Q: The target is a bacterial C-methyltransferase domain-containing protein, possibly just one domain of it: MEEREQQGKRVVLWGGGSKAVSFLTRIEGSDSIEQVVDINPHKQGAFMPGTGQMVIAPADLRAAPPDTVIVANPVYEVEIGATLGSLGLSPELLCLDG

The starting design is a 93-residue minibinder: SSVYEQFQASSEEAQKKYGPAFREMVEFLGERAEKVLEETEGETLQKRMKELSKVFDEYEKKFPKLKEDPDLKEAVEEMKNVFNFVIDEYLDF

How does it sit on the target?

A: It uses its third and fourth helices and its tail. On helix 3, Leu45 and Met49 cover target Ile39, while Ser53 and Phe56 meet target His42. On helix 4, Asp88 forms a salt bridge with target Lys43, and Glu89 hydrogen-bonds to target Ser18. In the tail, Asp92 pairs with target Lys19, and Phe93 rests against target Asp38 and Tyr76. All structures and outcomes here are computed, so they are plausible estimates rather than measurements.

Q: With that as the baseline, what comes of changing binder Met49 to Glu and Leu91 to Gly?

A: Predicted binding is weaker. Glu49 still touches target Ile39 but loses Asn40, and Gly91 lacks leucine's backbone hydrogen bond to target Tyr76. The pose shifts, and the salt bridge to target Lys19 goes. A charge beside a hydrophobic residue or a helix-loosening glycine could be responsible.

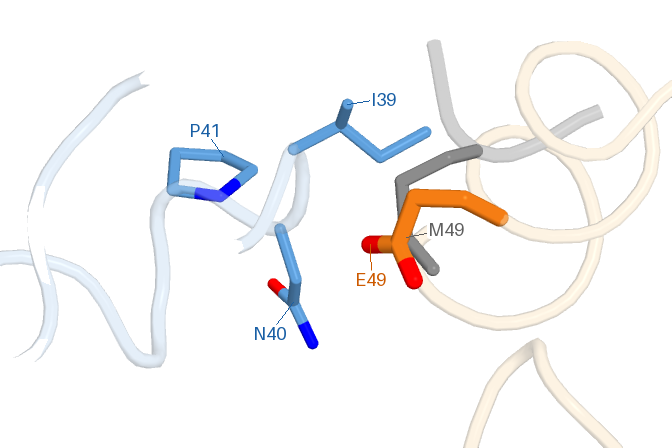
Met49 to Glu near target Ile39, Asn40 and Pro41, with the old side chain gray, the new one orange and target residues blue. Throughout, dashed lines are the polar contacts of just the one model drawn; the text follows the consensus of the predictions, so the two can differ.

Q: What about Leu91 to Glu with Phe93 to Tyr?

A: This variant ranks far worse. Both original residues contact target Tyr76, and more polar replacements may suit that ring poorly, but the model cannot place the binder reliably enough to tell.

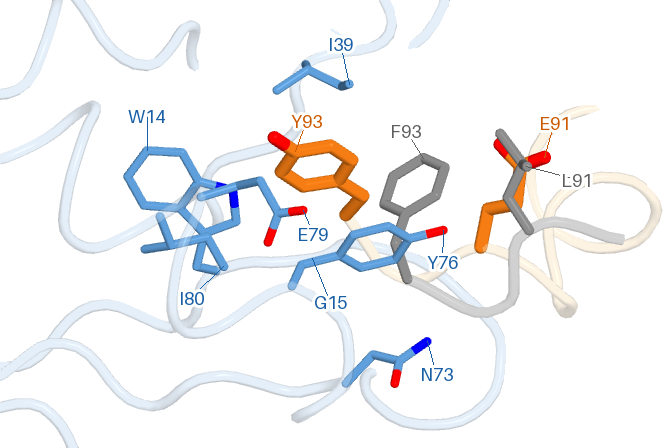
Leu91 to Glu and Phe93 to Tyr, near target Asn73, Tyr76 and Glu79.

Q: And Met49 to Leu, Asp88 to Ala and Phe93 to Gln?

A: By the model, it is far less likely to bind, and its placement is uncertain. Alanine cannot keep the salt bridge to target Lys43, though altered packing on target Ile39 and Tyr76 could matter too.

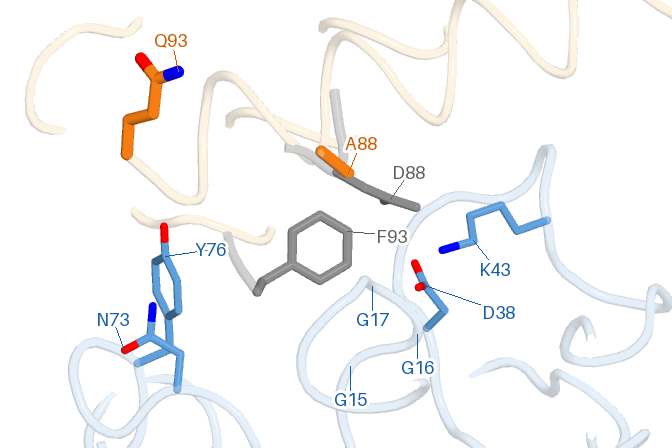
Phe93 to Gln and Asp88 to Ala, laid onto the baseline pose near target Asp38, Lys43 and Tyr76.

Q: How do Leu45 to Phe and Leu91 to Ala fare?

A: They are predicted to weaken binding greatly, and no dependable pose emerges. Leu45 fits against target Ile39 and Tyr76, where a ring may be too bulky, but that cannot be separated from shortening binder residue 91.

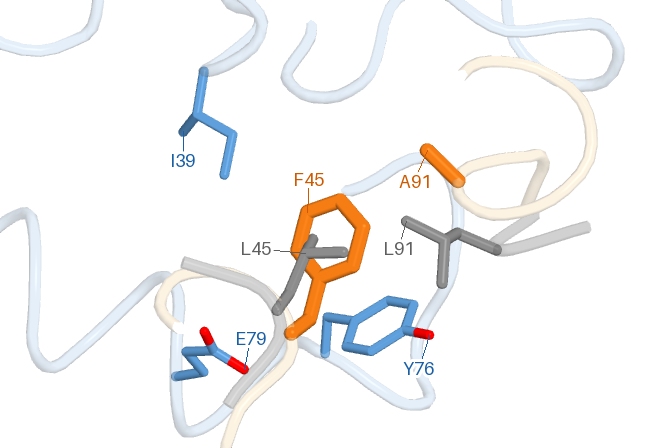
Leu45 to Phe and Leu91 to Ala, beside target Ile39, Tyr76 and Glu79.

Q: What of Leu45 to Ile, Asp92 to Tyr and Phe93 to Leu?

A: It ranks about the same, so the starting design remains the baseline. Ile45 keeps leucine's contacts and adds packing on target Glu79, and Leu93 still touches target Tyr76. Tyr92 gives up the salt bridge to target Lys19 but retains a backbone bond to target Asn73. That bridge may be dispensable, or the other changes may compensate.

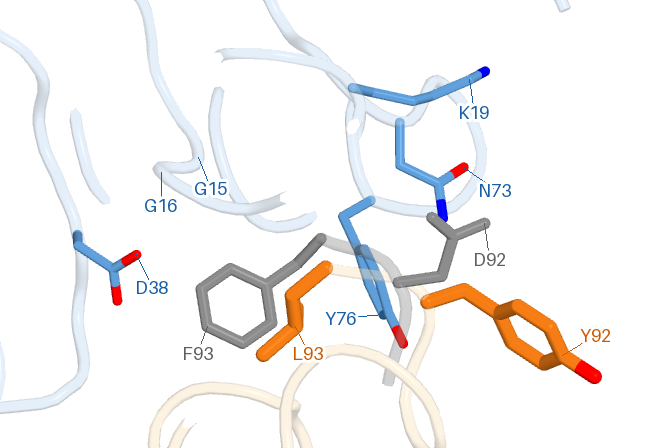
Phe93 to Leu and Asp92 to Tyr, near target Lys19, Asn73 and Tyr76.

Q: And Glu89 to Asp with Leu91 to Ile?

A: Predicted binding is much weaker, with no trustworthy structure to inspect. The shorter aspartate might not reach target Ser18, and both replacements favor helices less, which could disturb binder residue 91's backbone bond to target Tyr76.

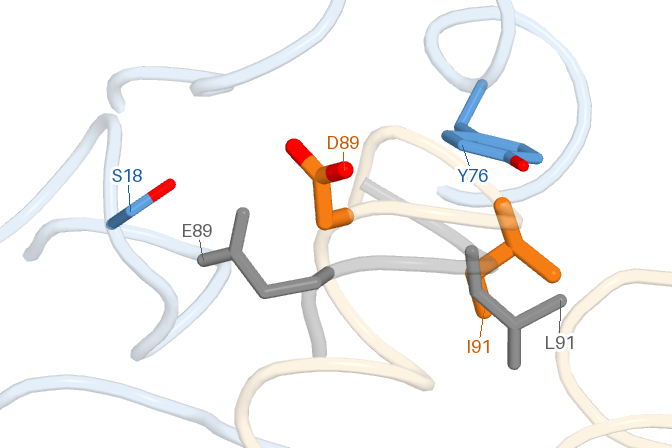
Glu89 to Asp and Leu91 to Ile, with target Ser18 and Tyr76.

Q: What follows from Glu74 to Ala, Asn84 to Phe and Phe93 to Ile?

A: This is expected to be a stronger binder and becomes the baseline. On helix 4, Phe84 trades a hydrogen bond to target Asn40 for packing against both Asn40 and His42. Ile93 leaves target Asp38 and only grazes target Gly15, Gly17, Lys19 and Tyr76, while Ala74, like the glutamate, makes no lasting contact. Binder Asp88 also no longer sits near the like charge of target Asp38. Broader packing or reduced repulsion could explain the gain, but no change is isolated.

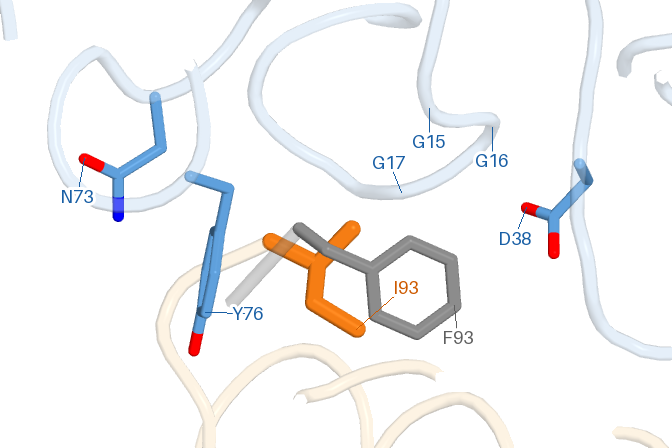
Phe93 to Ile, near target Gly15, Gly17, Asp38 and Tyr76.

Q: From there, what about Leu45 to Tyr, Phe56 to Val and Asp92 to Trp?

A: The variant ranks far worse. Tyr45 keeps leucine's partners, Val56 still touches target His42, and Trp92 lies against target Lys19 without a salt bridge. Since that bridge was lost earlier at no net cost, the contacts do not readily explain this drop.

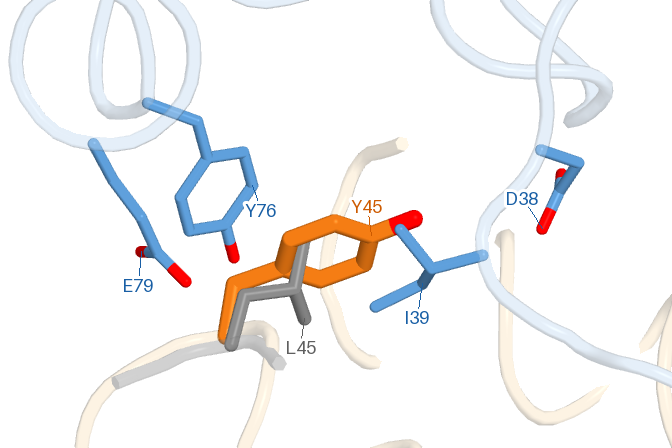
Leu45 to Tyr, beside target Ile39, Tyr76 and Glu79.

Q: And Ser53 to Gly with Glu89 to Lys?

A: The pair is predicted to weaken binding. Gly53 loses serine's packing on target Pro41 and scarcely reaches target His42, while Lys89 no longer hydrogen-bonds to target Ser18. Either loss could contribute, as could glycine's flexibility within helix 3.

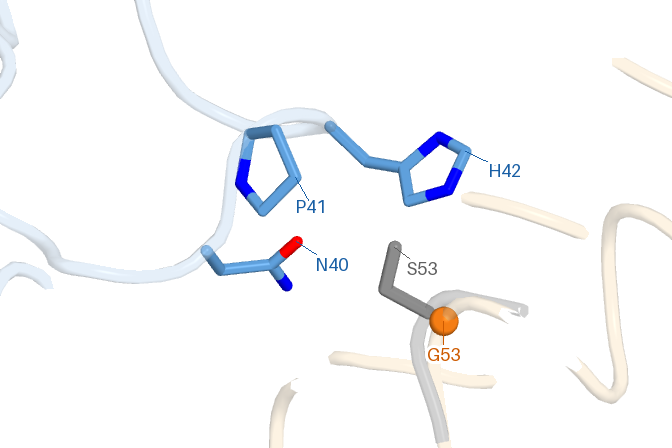
Ser53 to Gly, near target Asn40, Pro41 and His42.

Q: What do Glu60 to Leu and Leu66 to Ile do?

A: Predicted binding is stronger, and both are carried forward. Neither position, on helix 3 and the following loop, contacts the target steadily before or after. Binder Ser53 regains a hydrogen bond to target His42 that it had at the start, so the effect may be indirect, through how the helix sits.

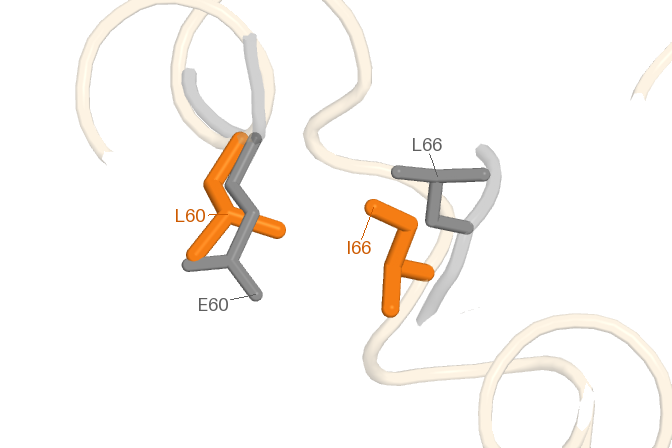
Glu60 to Leu and Leu66 to Ile, with no target residue close enough to draw.

Q: How about Leu45 to Met, Met49 to Pro and Ile93 to Thr?

A: The model finds it far less likely to bind and settles on no clear arrangement. Proline could distort helix 3 where it covers target Ile39, though the changes on either side may also contribute.

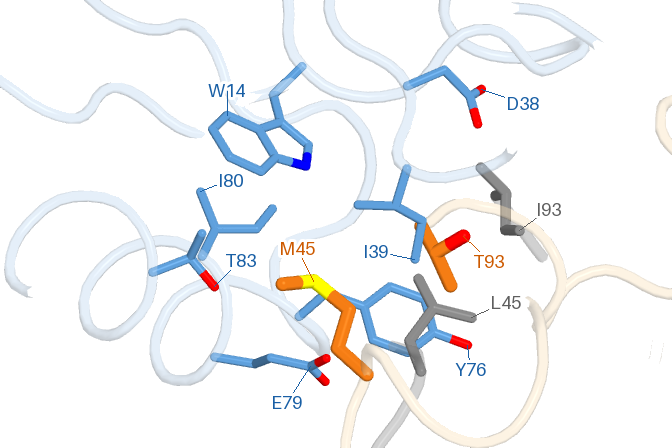
Ile93 to Thr and Leu45 to Met, laid onto the baseline pose near target Ile39, Tyr76 and Glu79.

Q: And Asp88 to Asn, Glu89 to Gln and Leu91 to Ile?

A: A much weaker binder is expected, with no reliable pose. The amides keep roughly the acids' shapes, but Asn88 cannot form a salt bridge with target Lys43. Charge may therefore matter, although Ile91 also appeared in an earlier poorly ranked variant.

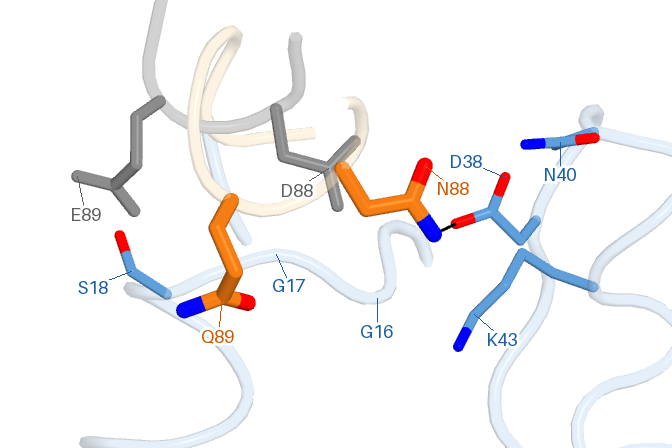
Asp88 to Asn and Glu89 to Gln, near target Ser18, Asp38 and Lys43.

Q: What happens with Leu45 to Pro, Gln46 to Glu and Phe56 to Tyr?

A: Predicted binding is far weaker. Binder residues 45 and 46 both lose their backbone hydrogen bonds to target Glu79. Proline has no amide hydrogen to donate, and Glu46 brings a like charge near that acid. Pro45 also loses target Ile39, whereas Tyr56 stays against target His42.

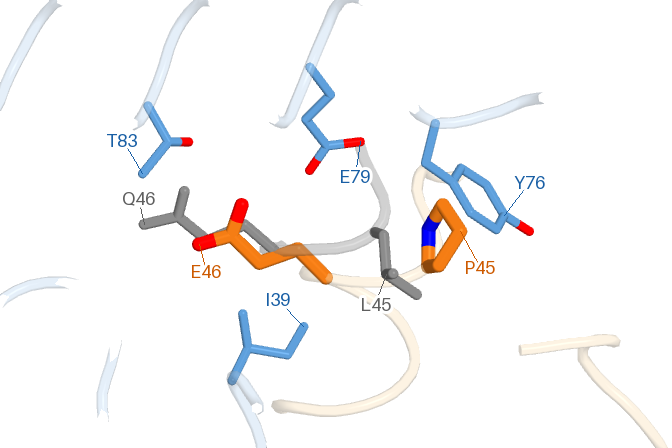
Leu45 to Pro and Gln46 to Glu, beside target Ile39, Tyr76 and Glu79.

Q: And Ser53 to Val, Val55 to Ile and Asp71 to Glu?

A: This variant ranks better and becomes the baseline. Val53 keeps the contact with target Pro41 and packs against target His42 instead of hydrogen-bonding to it. A small hydrophobic group plausibly suits those two rings. Binder positions 55 and 71 have no steady target contact either way, but could help through the fold.

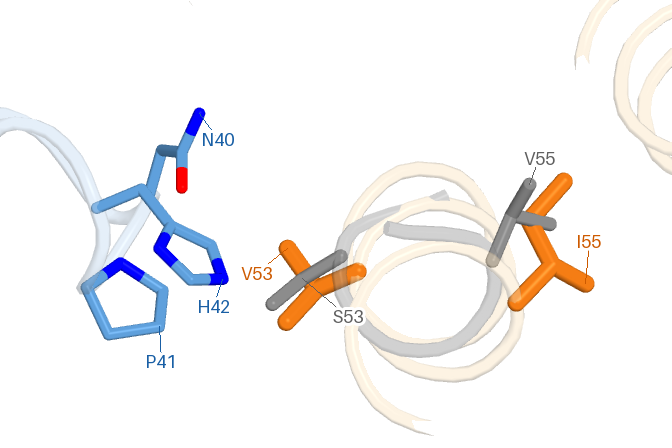
Ser53 to Val and Val55 to Ile, with target Asn40, Pro41 and His42.

Q: What about Gln46 to Leu, Val53 to Asn and Asp88 to His?

A: Together they are predicted to weaken binding sharply. Leu46 adds packing on target Ile39, and Asn53 hydrogen-bonds to target Asn40 and His42. However, His88 touches target Lys43 without a salt bridge, and binder Phe56 and Asp57 lose their contacts with target His42. The new contacts apparently do not cover those losses.

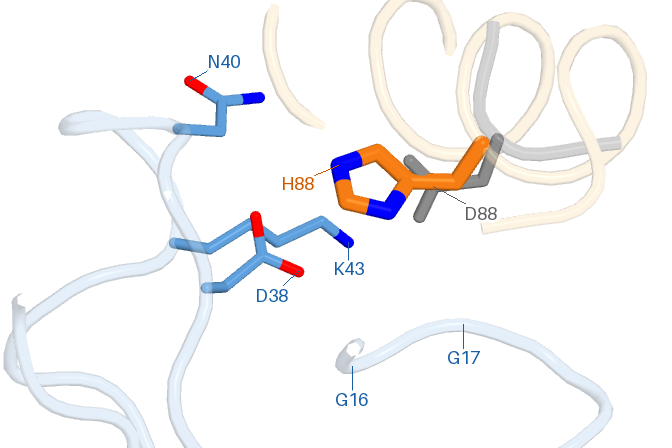
Asp88 to His, near target Asp38, Asn40 and Lys43.

Q: How do Asp57 to Asn and Leu91 to Tyr fare?

A: They rank far worse. On helix 3, Asn57 preserves the hydrogen bond to target His42, but Tyr91 loses the backbone bond to target Tyr76. The salt bridges to target Lys43 and Lys19 also disappear, suggesting that the end of helix 4 and the tail sit differently.

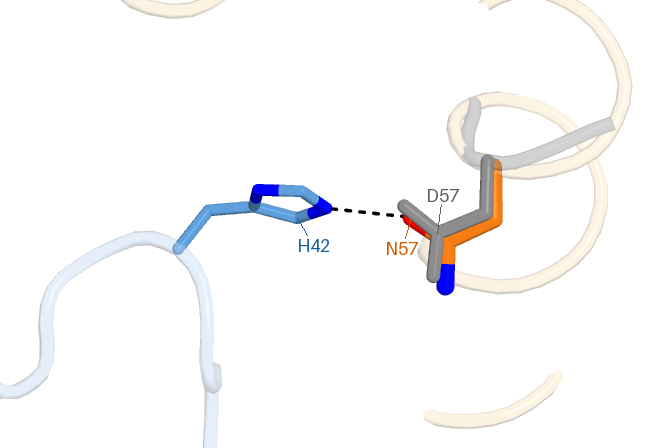
Asp57 to Asn, beside target His42.

Q: And Gln46 to Phe, Asp88 to Glu and Leu91 to Phe?

A: Predicted binding is weaker. The backbone bonds and the bridge to target Lys43 survive, and Phe46 adds packing on target Ile39. The longer Glu88 comes close to target Asp38, so repulsion is one possible cause.

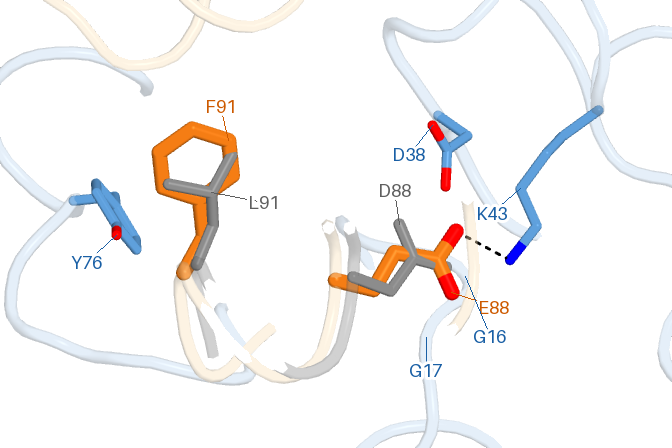
Asp88 to Glu and Leu91 to Phe, near target Asp38, Lys43 and Tyr76.

Q: Which design comes out best overall?

A: The one carrying Ser53 to Val, Val55 to Ile, Glu60 to Leu, Leu66 to Ile, Asp71 to Glu, Glu74 to Ala, Asn84 to Phe and Phe93 to Ile. It ranks far better than the start, with a confidently predicted interface: SSVYEQFQASSEEAQKKYGPAFREMVEFLGERAEKVLEETEGETLQKRMKELVKIFDEYLKKFPKIKEDPELKAAVEEMKNVFFFVIDEYLDI

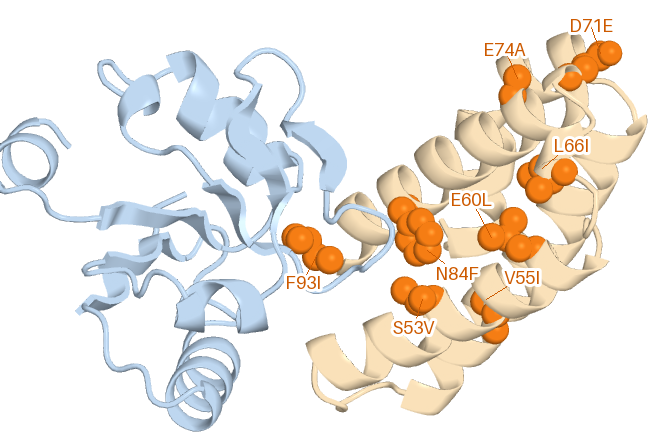
The final complex, with the target pale blue, the binder pale orange and side chains that differ from the start as orange spheres.

Q: What does this target want from a binder?

A: The predictions favor hydrophobic packing along the target loop from Ile39 to His42, supplied by binder Leu45, Met49, a small Val53 and the aromatic Phe56 and Phe84. Around that, they favor backbone hydrogen bonds from binder residues 45 and 46 to target Glu79, a short acid at 88 for target Lys43, glutamate at 89 for target Ser18, and leucine at 91, whose backbone meets target Tyr76. The binder's tail seems more tolerant, accepting leucine or isoleucine at 93.

They disfavor proline or glycine in the contacting helices, aromatic rings at binder position 45, and acids close to target Glu79 or Asp38. Every variant replacing binder Met49, Asp88, Glu89 or Leu91 ranks worse, but the changes always come in groups, so each individual preference remains an inference.